Designing a minibinder for a putative MarR family transcriptional regulator

How does a small helical protein hold on to a surface where long, charged side chains stand beside small nonpolar ones? That is the problem at this site on our target, a putative MarR family transcriptional regulator. Arginines and a lysine share the surface with alanines and a proline, and any polar group we cover has to give up some of its water.

The target sequence is: MSDAPETAPSPPPSTPPAPSPPSAPSTPPPPEPPATARDGRLSYAVFQLARAHRARAAAMLRTMNLHPGQELLLMQLFDRDGQTQAELLERVGLDHSTVSKSLRRMQESGLLTREPAAHDRRVMVVSLTDAGRALQEPIAEMWRTLERISVRDLAPDQVEAFTAWAYVVERSVREDGR

We start from this 68-residue minibinder: LSDDALYNIWLAVLEYNRYAAAHGIDDGTDEQIIAALQSPEMSPFTRSIREAVLADPEYREVFLDWAR

Co-folded model of the target and the binder:
Amino acid sequence: MSDAPETAPSPPPSTPPAPSPPSAPSTPPPPEPPATARDGRLSYAVFQLARAHRARAAAMLRTMNLHPGQELLLMQLFDRDGQTQAELLERVGLDHSTVSKSLRRMQESGLLTREPAAHDRRVMVVSLTDAGRALQEPIAEMWRTLERISVRDLAPDQVEAFTAWAYVVERSVREDGR
Amino acid sequence: LSDDALYNIWLAVLEYNRYAAAHGIDDGTDEQIIAALQSPEMSPFTRSIREAVLADPEYREVFLDWAR
């Protein structure tokens, strides 16, 4: 007759066997910023994000025979047609010479018209043609494609939070220079 | 062209548009637009992309398409 030796229960290993379910980055860790920007990691990430996003948009616009900036003007007119050039300039974040050139090129391409306002001949009102309005769906598809690419490795609640945080950061930056 | 090249070309176009406005260039010829890229008034920030536009026909084609 042999008894198995008494086994004390091992203390539970404090132990490696179950890795935490992630904090899994869906992607590799971000690269280090340049040393000068090390204390400004968020700010540097915003810079890199904006660069990548606008660069991809420019590539898609080129396949639609649109120049960067033209989509921004068209989008304003999709929401409210018949704006003045001054109203468009305030909303799109482009300098005056770029807005003027873009509107002229789009008029020459048959995408919009410019007419003096009824109440003030010095004010030009910008209106879409049928050809200009037909670009609404292609431009919307561009934004959907950018969204799919951008959120590929994010959960829906992360997308929602990130969007809200982006607006908070944008407002903070804009209000500091007032 | 890479996405980064397209973005940098666009920055050069924005700089050209400001230059053209400051110099009264309303509808520049391709030659005038290219000559403007060599002006000492252009920012050092865009120097690398401006040199690429001057040297590489593919960069130049995109730049001119957007700057016209």

All structures and changes in binding here are computed predictions, unconfirmed by measurement. Each design is made from the best one so far, the baseline, and compared with it.

We begin in the binder's first helix. With Tyr7Asp installed, the design is predicted to be a superior binder. The tyrosine lies against the target's Arg51, Arg54 and Ala55. Aspartate stays in that spot but forms salt bridges with both arginines, which suggests that matching their charge is worth more than covering them with a ring. We carry Asp7 forward.

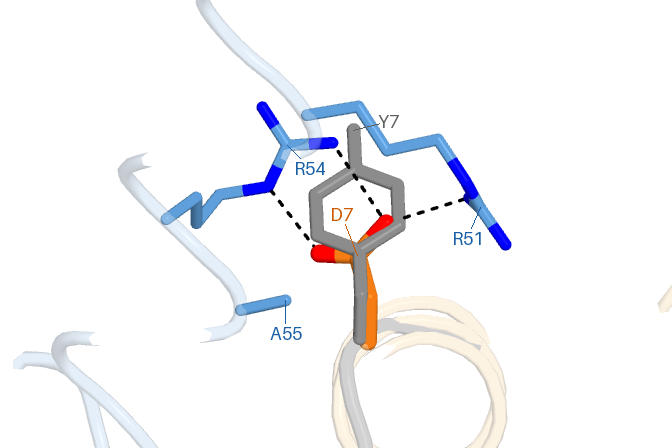
Tyr7Asp beside target Arg51, Arg54 and Ala55, with the old side chain in gray, the new one in orange and target residues in blue. Dashes in these pictures mark polar contacts in a single prediction; the text follows the consensus of the predictions, so the two can differ.

Next come Asp3Thr and Leu6Ile, in the same helix, and predicted affinity is diminished. Threonine touches the target's Arg51, Ala52 and Ala55 but gives up the salt bridge to Arg56. Leucine reaches target Ala58, Ala59 and Arg62, whereas isoleucine meets only Ala55. Either loss could be responsible, and we keep neither edit.

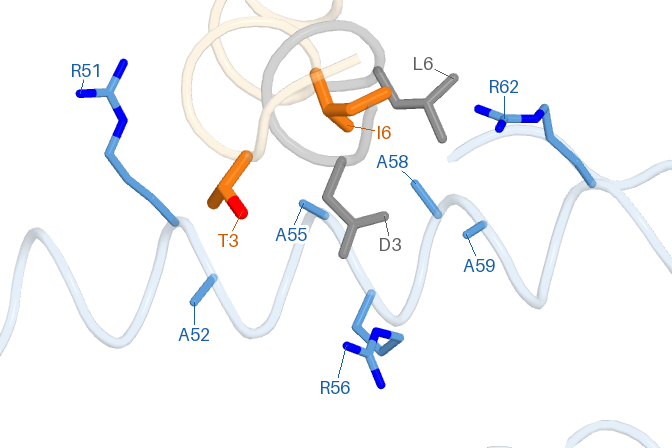
Asp3Thr and Leu6Ile, with target residues including Ala55, Arg56, Ala59 and Arg62.

Now take Asp7Asn, Tyr16Gln and Asp65Gln together: computed binding goes down. Asparagine is shaped like aspartate but neutral, and hydrogen bonds replace the salt bridges to target Arg51 and Arg54. Binder position 16 hardly meets the target either way, while Gln65, in the fourth helix, still has a hydrogen bond to target His67, now involving backbone. The lost charge at position 7 is a plausible cause, though not an isolated one. The baseline stands.

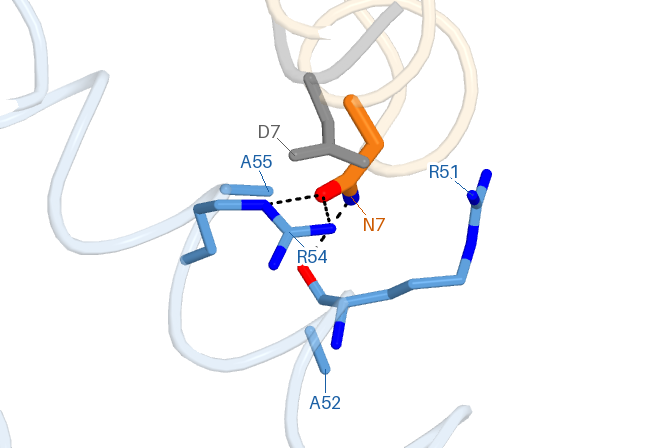
Asp7Asn among target Arg51, Ala52, Arg54 and Ala55.

The design with Asp3Glu and Val62Ile behaves in the model as an improved binder. Each edit adds one carbon. Glutamate keeps the salt bridge to target Arg56 and now also rests against that arginine and Ala59. In the binder's fourth helix, isoleucine settles against target Arg62, which valine only grazes. Extra reach may help at either position, and both edits join the baseline.

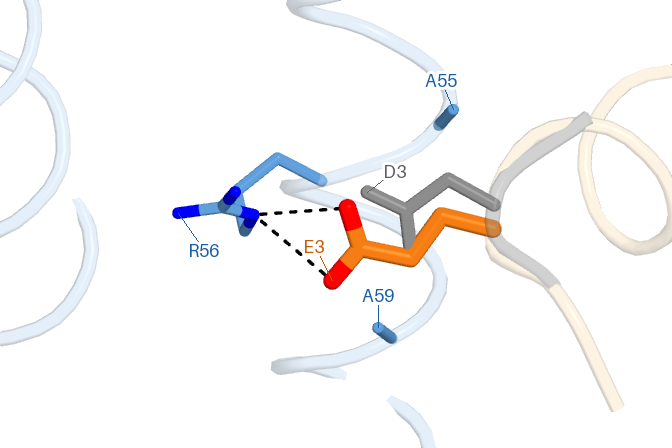
Asp3Glu next to target Ala55, Arg56 and Ala59.

Against this baseline, Glu3Gln with Trp10Leu is expected to lose heavily on binding. The edits remove the charge that pairs with target Arg56 and the first-helix ring that covers target Pro68 and Thr98. The model cannot place this binder reliably, so we have no new contacts to interpret, and we drop the pair.

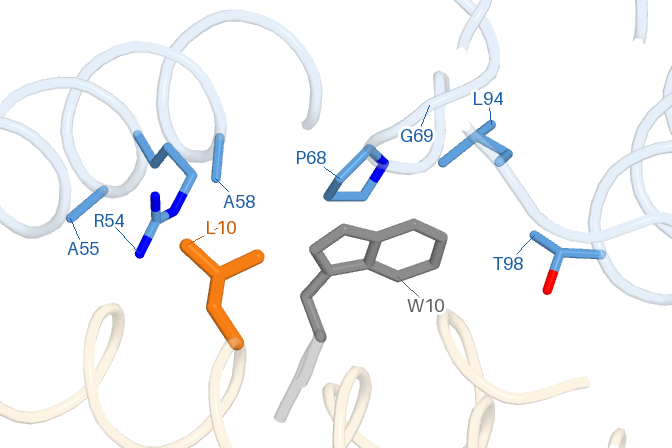
Trp10Leu, with target residues including Arg54, Pro68, Leu94 and Thr98.

Per the model, binding after Asp7Phe and Ile62Val moves sharply downward. Phenylalanine lies along target Arg51, Arg54 and Ala55 but cannot form salt bridges, and valine once again falls almost out of reach of target Arg62. Both changes may contribute, and neither is kept.

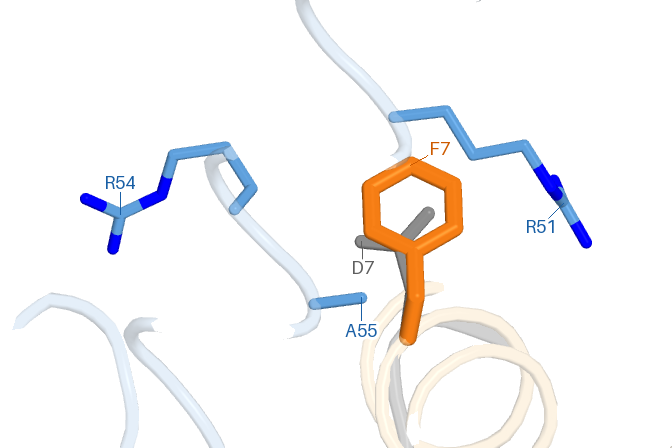
Asp7Phe beside target Arg51, Arg54 and Ala55.

With Asn17Arg installed, farther along the first helix, we get a far inferior binder in the prediction. Asparagine hydrogen-bonds to target Thr98 and Lys101 and has a backbone hydrogen bond with Ser97. Arginine still touches Thr98 and Lys101 but makes none of those bonds. It is probably too long for this polar network, and it puts positive charge beside a lysine. Asn17 stays.

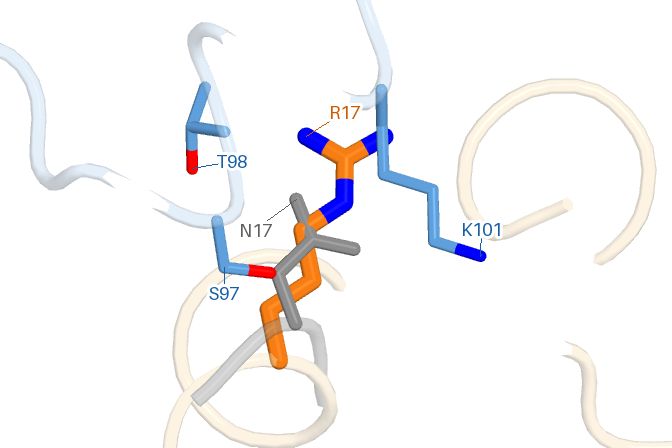
Asn17Arg with target Ser97, Thr98 and Lys101.

For Asp4Leu with Leu11Gln, both in the first helix, predicted affinity improves over the baseline. Position 4 trades a salt bridge to target Arg51 for nonpolar contact with the same residue. Remember that arginine offers a hydrocarbon stem as well as a charge. Position 11 only skims target Arg54 before and after, so glutamine may simply suit a spot with little to cover. We cannot divide the credit, and both edits go forward.

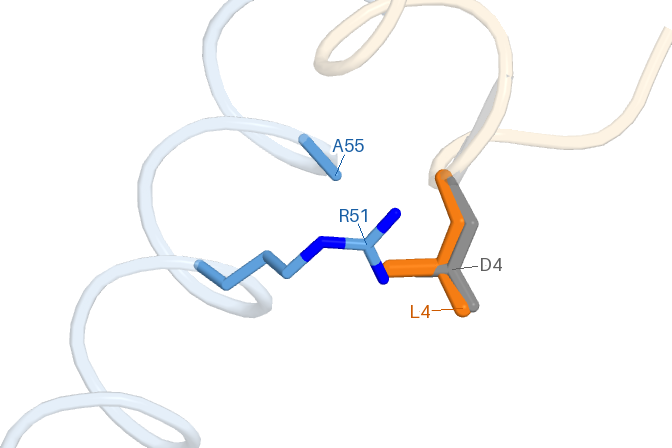
Asp4Leu near target Arg51 and Ala55.

Now consider Trp10Leu on its own: modelled binding goes down. Tryptophan spans the target's Pro68, in a loop, and Thr98, in a helix. Leucine keeps only the proline contact, apparently because it is too small to cover both. We retain tryptophan.

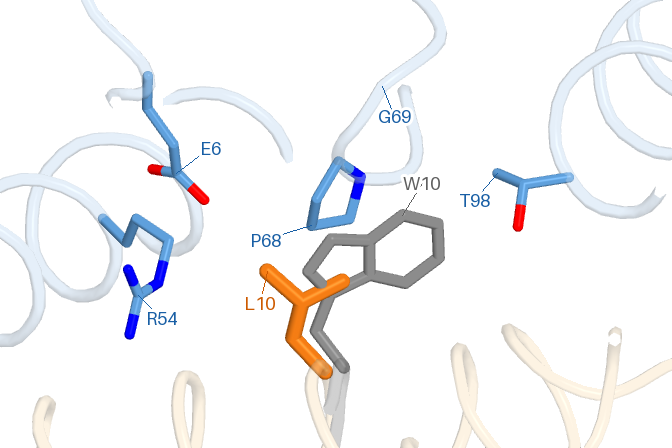
Trp10Leu, with target residues including Arg54, Pro68, Gly69 and Thr98.

The Glu51Asp design behaves in the model as a binder equivalent to the baseline. This position is in the binder's third helix, where neither acid makes lasting contact with the target, so shortening it presumably changes little. The baseline keeps Glu51.

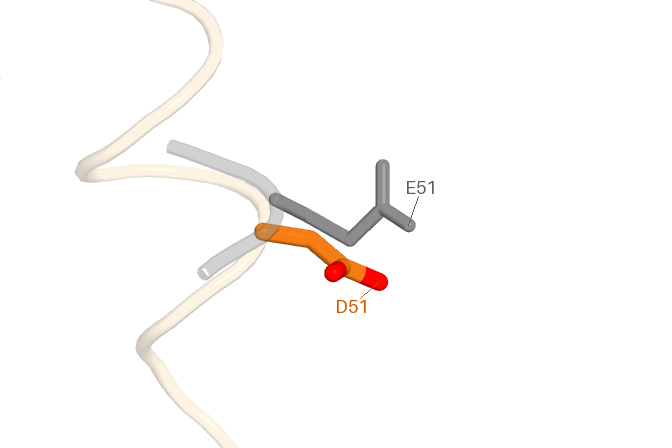
Glu51Asp, with no target residue near enough to draw.

Against the baseline, Trp10Val with Asn17Glu is predicted to lose by a wide margin. Valine leaves target Pro68 and Thr98 and touches Arg54 instead. Glutamate gains a salt bridge to target Lys101 but loses asparagine's hydrogen bonds to Ser97, Thr98 and Lys101. We cannot judge the glutamate separately, but its new charge pair does not rescue the design. Both edits are discarded.

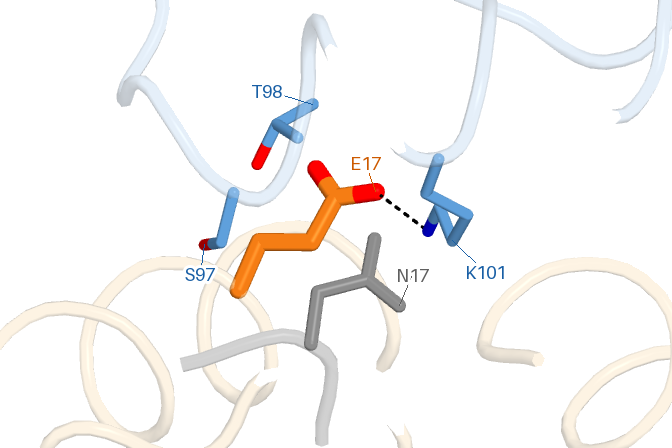
Asn17Glu with target Ser97, Thr98 and Lys101.

Per the model, binding after Ala52Lys moves neither appreciably up nor down. We are in the binder's third helix again, and neither residue steadily engages the target, which may be why the added positive charge is tolerated. The baseline is unchanged.

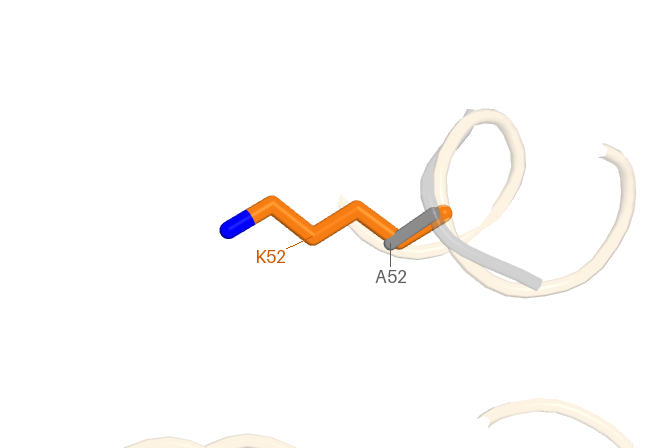
Ala52Lys, with no target residue within drawing distance.

With Asn8Asp, Asp27Gln and Gln38Leu installed, we have a predicted superior binder. In the first helix, Asp8 turns a hydrogen bond with target Arg51 into a salt bridge. In a binder loop, Gln27 lies against target Arg104, which the aspartate scarcely reaches. Position 38, in the second helix, has no lasting target contact either way. The first two edits offer the readiest explanations, but none is tested alone, and all three are carried forward.

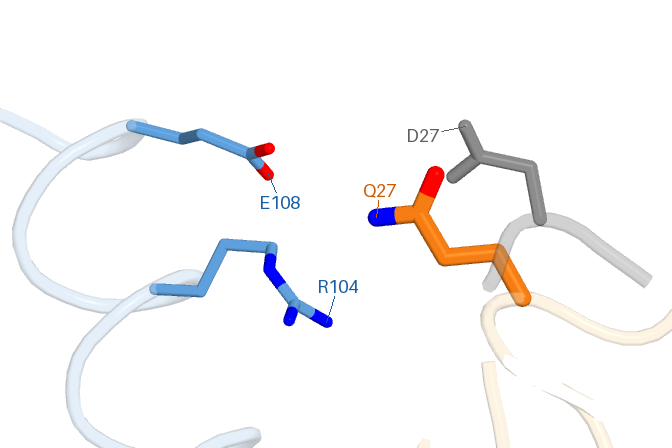
Asp27Gln near target Arg104 and Glu108.

For Glu3Asn with Arg68Tyr, computed affinity is diminished. The short, neutral asparagine keeps target Ala55 but loses Ala59 and the salt bridge to Arg56. At the binder's C-terminus, tyrosine gains contact with target Arg105 and a backbone hydrogen bond with Arg104, where arginine only brushes the surface. The loss at position 3 may outweigh those gains. We keep neither edit.

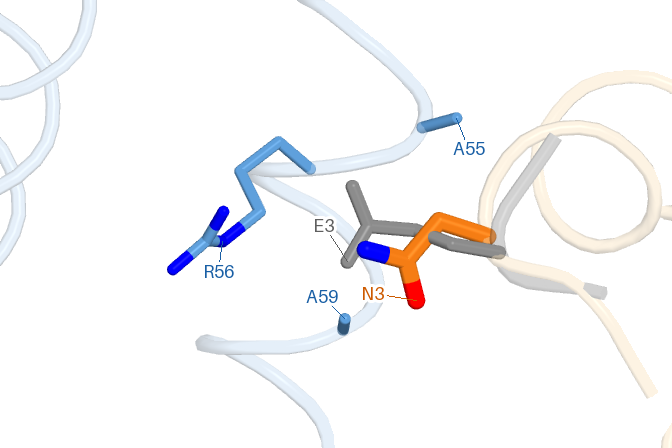
Glu3Asn next to target Ala55, Arg56 and Ala59.

Take Glu3Asp and Asp7Tyr, which restore two starting residues: predicted binding goes down. Aspartate at position 3 still pairs with target Arg56 but no longer reaches Ala59. Tyrosine touches the same target residues as the binder's Asp7, without the salt bridge to target Arg54. Reach and charge could both matter, and the baseline holds.

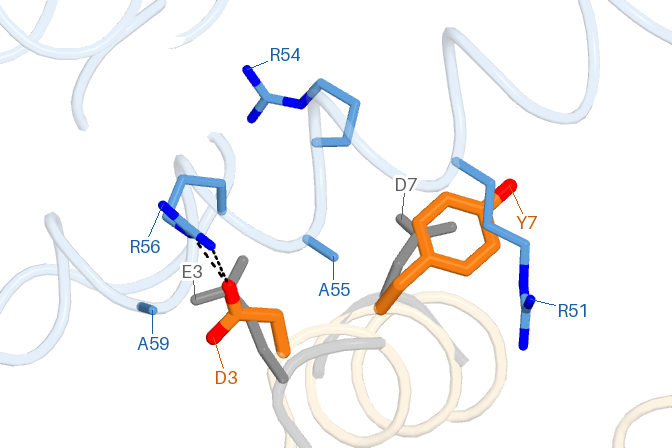
Asp7Tyr and Glu3Asp with target Arg51, Arg54, Ala55, Arg56 and Ala59.

Per the model, binding after Asp7Leu alone moves steeply downward. Leucine keeps contact with target Arg51, Arg54 and Ala55, but the Arg54 salt bridge disappears. Some distant contacts go too, including the hydrogen bond from binder Asp65 to target His67. As with the other neutral residues tried here, touching the arginines seems a poor substitute for pairing with them. Asp7 stays.

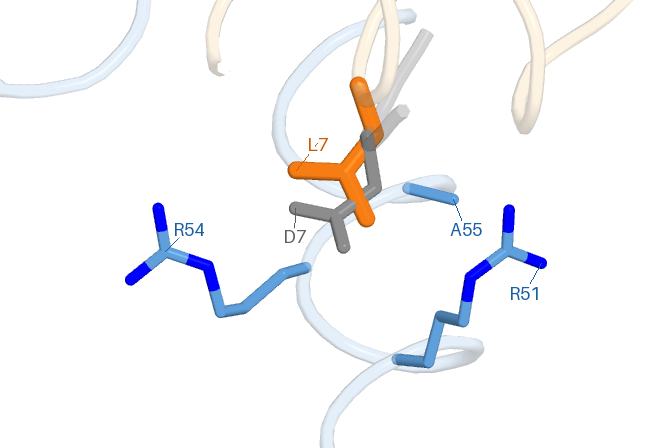
Asp7Leu beside target Arg51, Arg54 and Ala55.

The best design overall therefore carries Asp3Glu, Asp4Leu, Tyr7Asp, Asn8Asp, Leu11Gln, Asp27Gln, Gln38Leu and Val62Ile. It is predicted to bind far better than the start, and its interface is modelled with confidence.

Its sequence is: LSELALDDIWQAVLEYNRYAAAHGIDQGTDEQIIAALLSPEMSPFTRSIREAVLADPEYREIFLDWAR

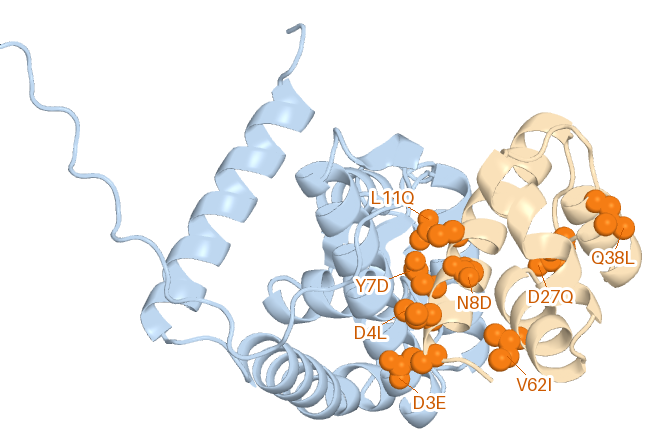
The whole final complex, with the target in pale blue, the binder in pale orange and the side chains that differ from the start as orange spheres.

So what does this target want? The predictions favor a first helix that presents acids to the target's arginines: binder Glu3 to Arg56, Asp7 to Arg54 and Asp8 to Arg51. The case is clearest for Asp7, which single edits isolate, while support for the other two comes from combined edits. Around these charges, the favored design lays nonpolar side chains on the target's alanines and arginines, using binder Leu4, Leu6 and Ile62.

Farther along, the predictions favor the broad ring of binder Trp10 across target Pro68 and Thr98, and the compact amide of binder Asn17 beside target Ser97, Thr98 and Lys101. The binder's Gln27, Asp65 and Trp66 extend the modelled interface, though their individual worth is untested. Avoid neutral residues at position 7, a smaller aliphatic residue at position 10 and arginine at position 17, and be wary of shortening or neutralizing Glu3. Expect little from positions 51 and 52, which lie away from the target.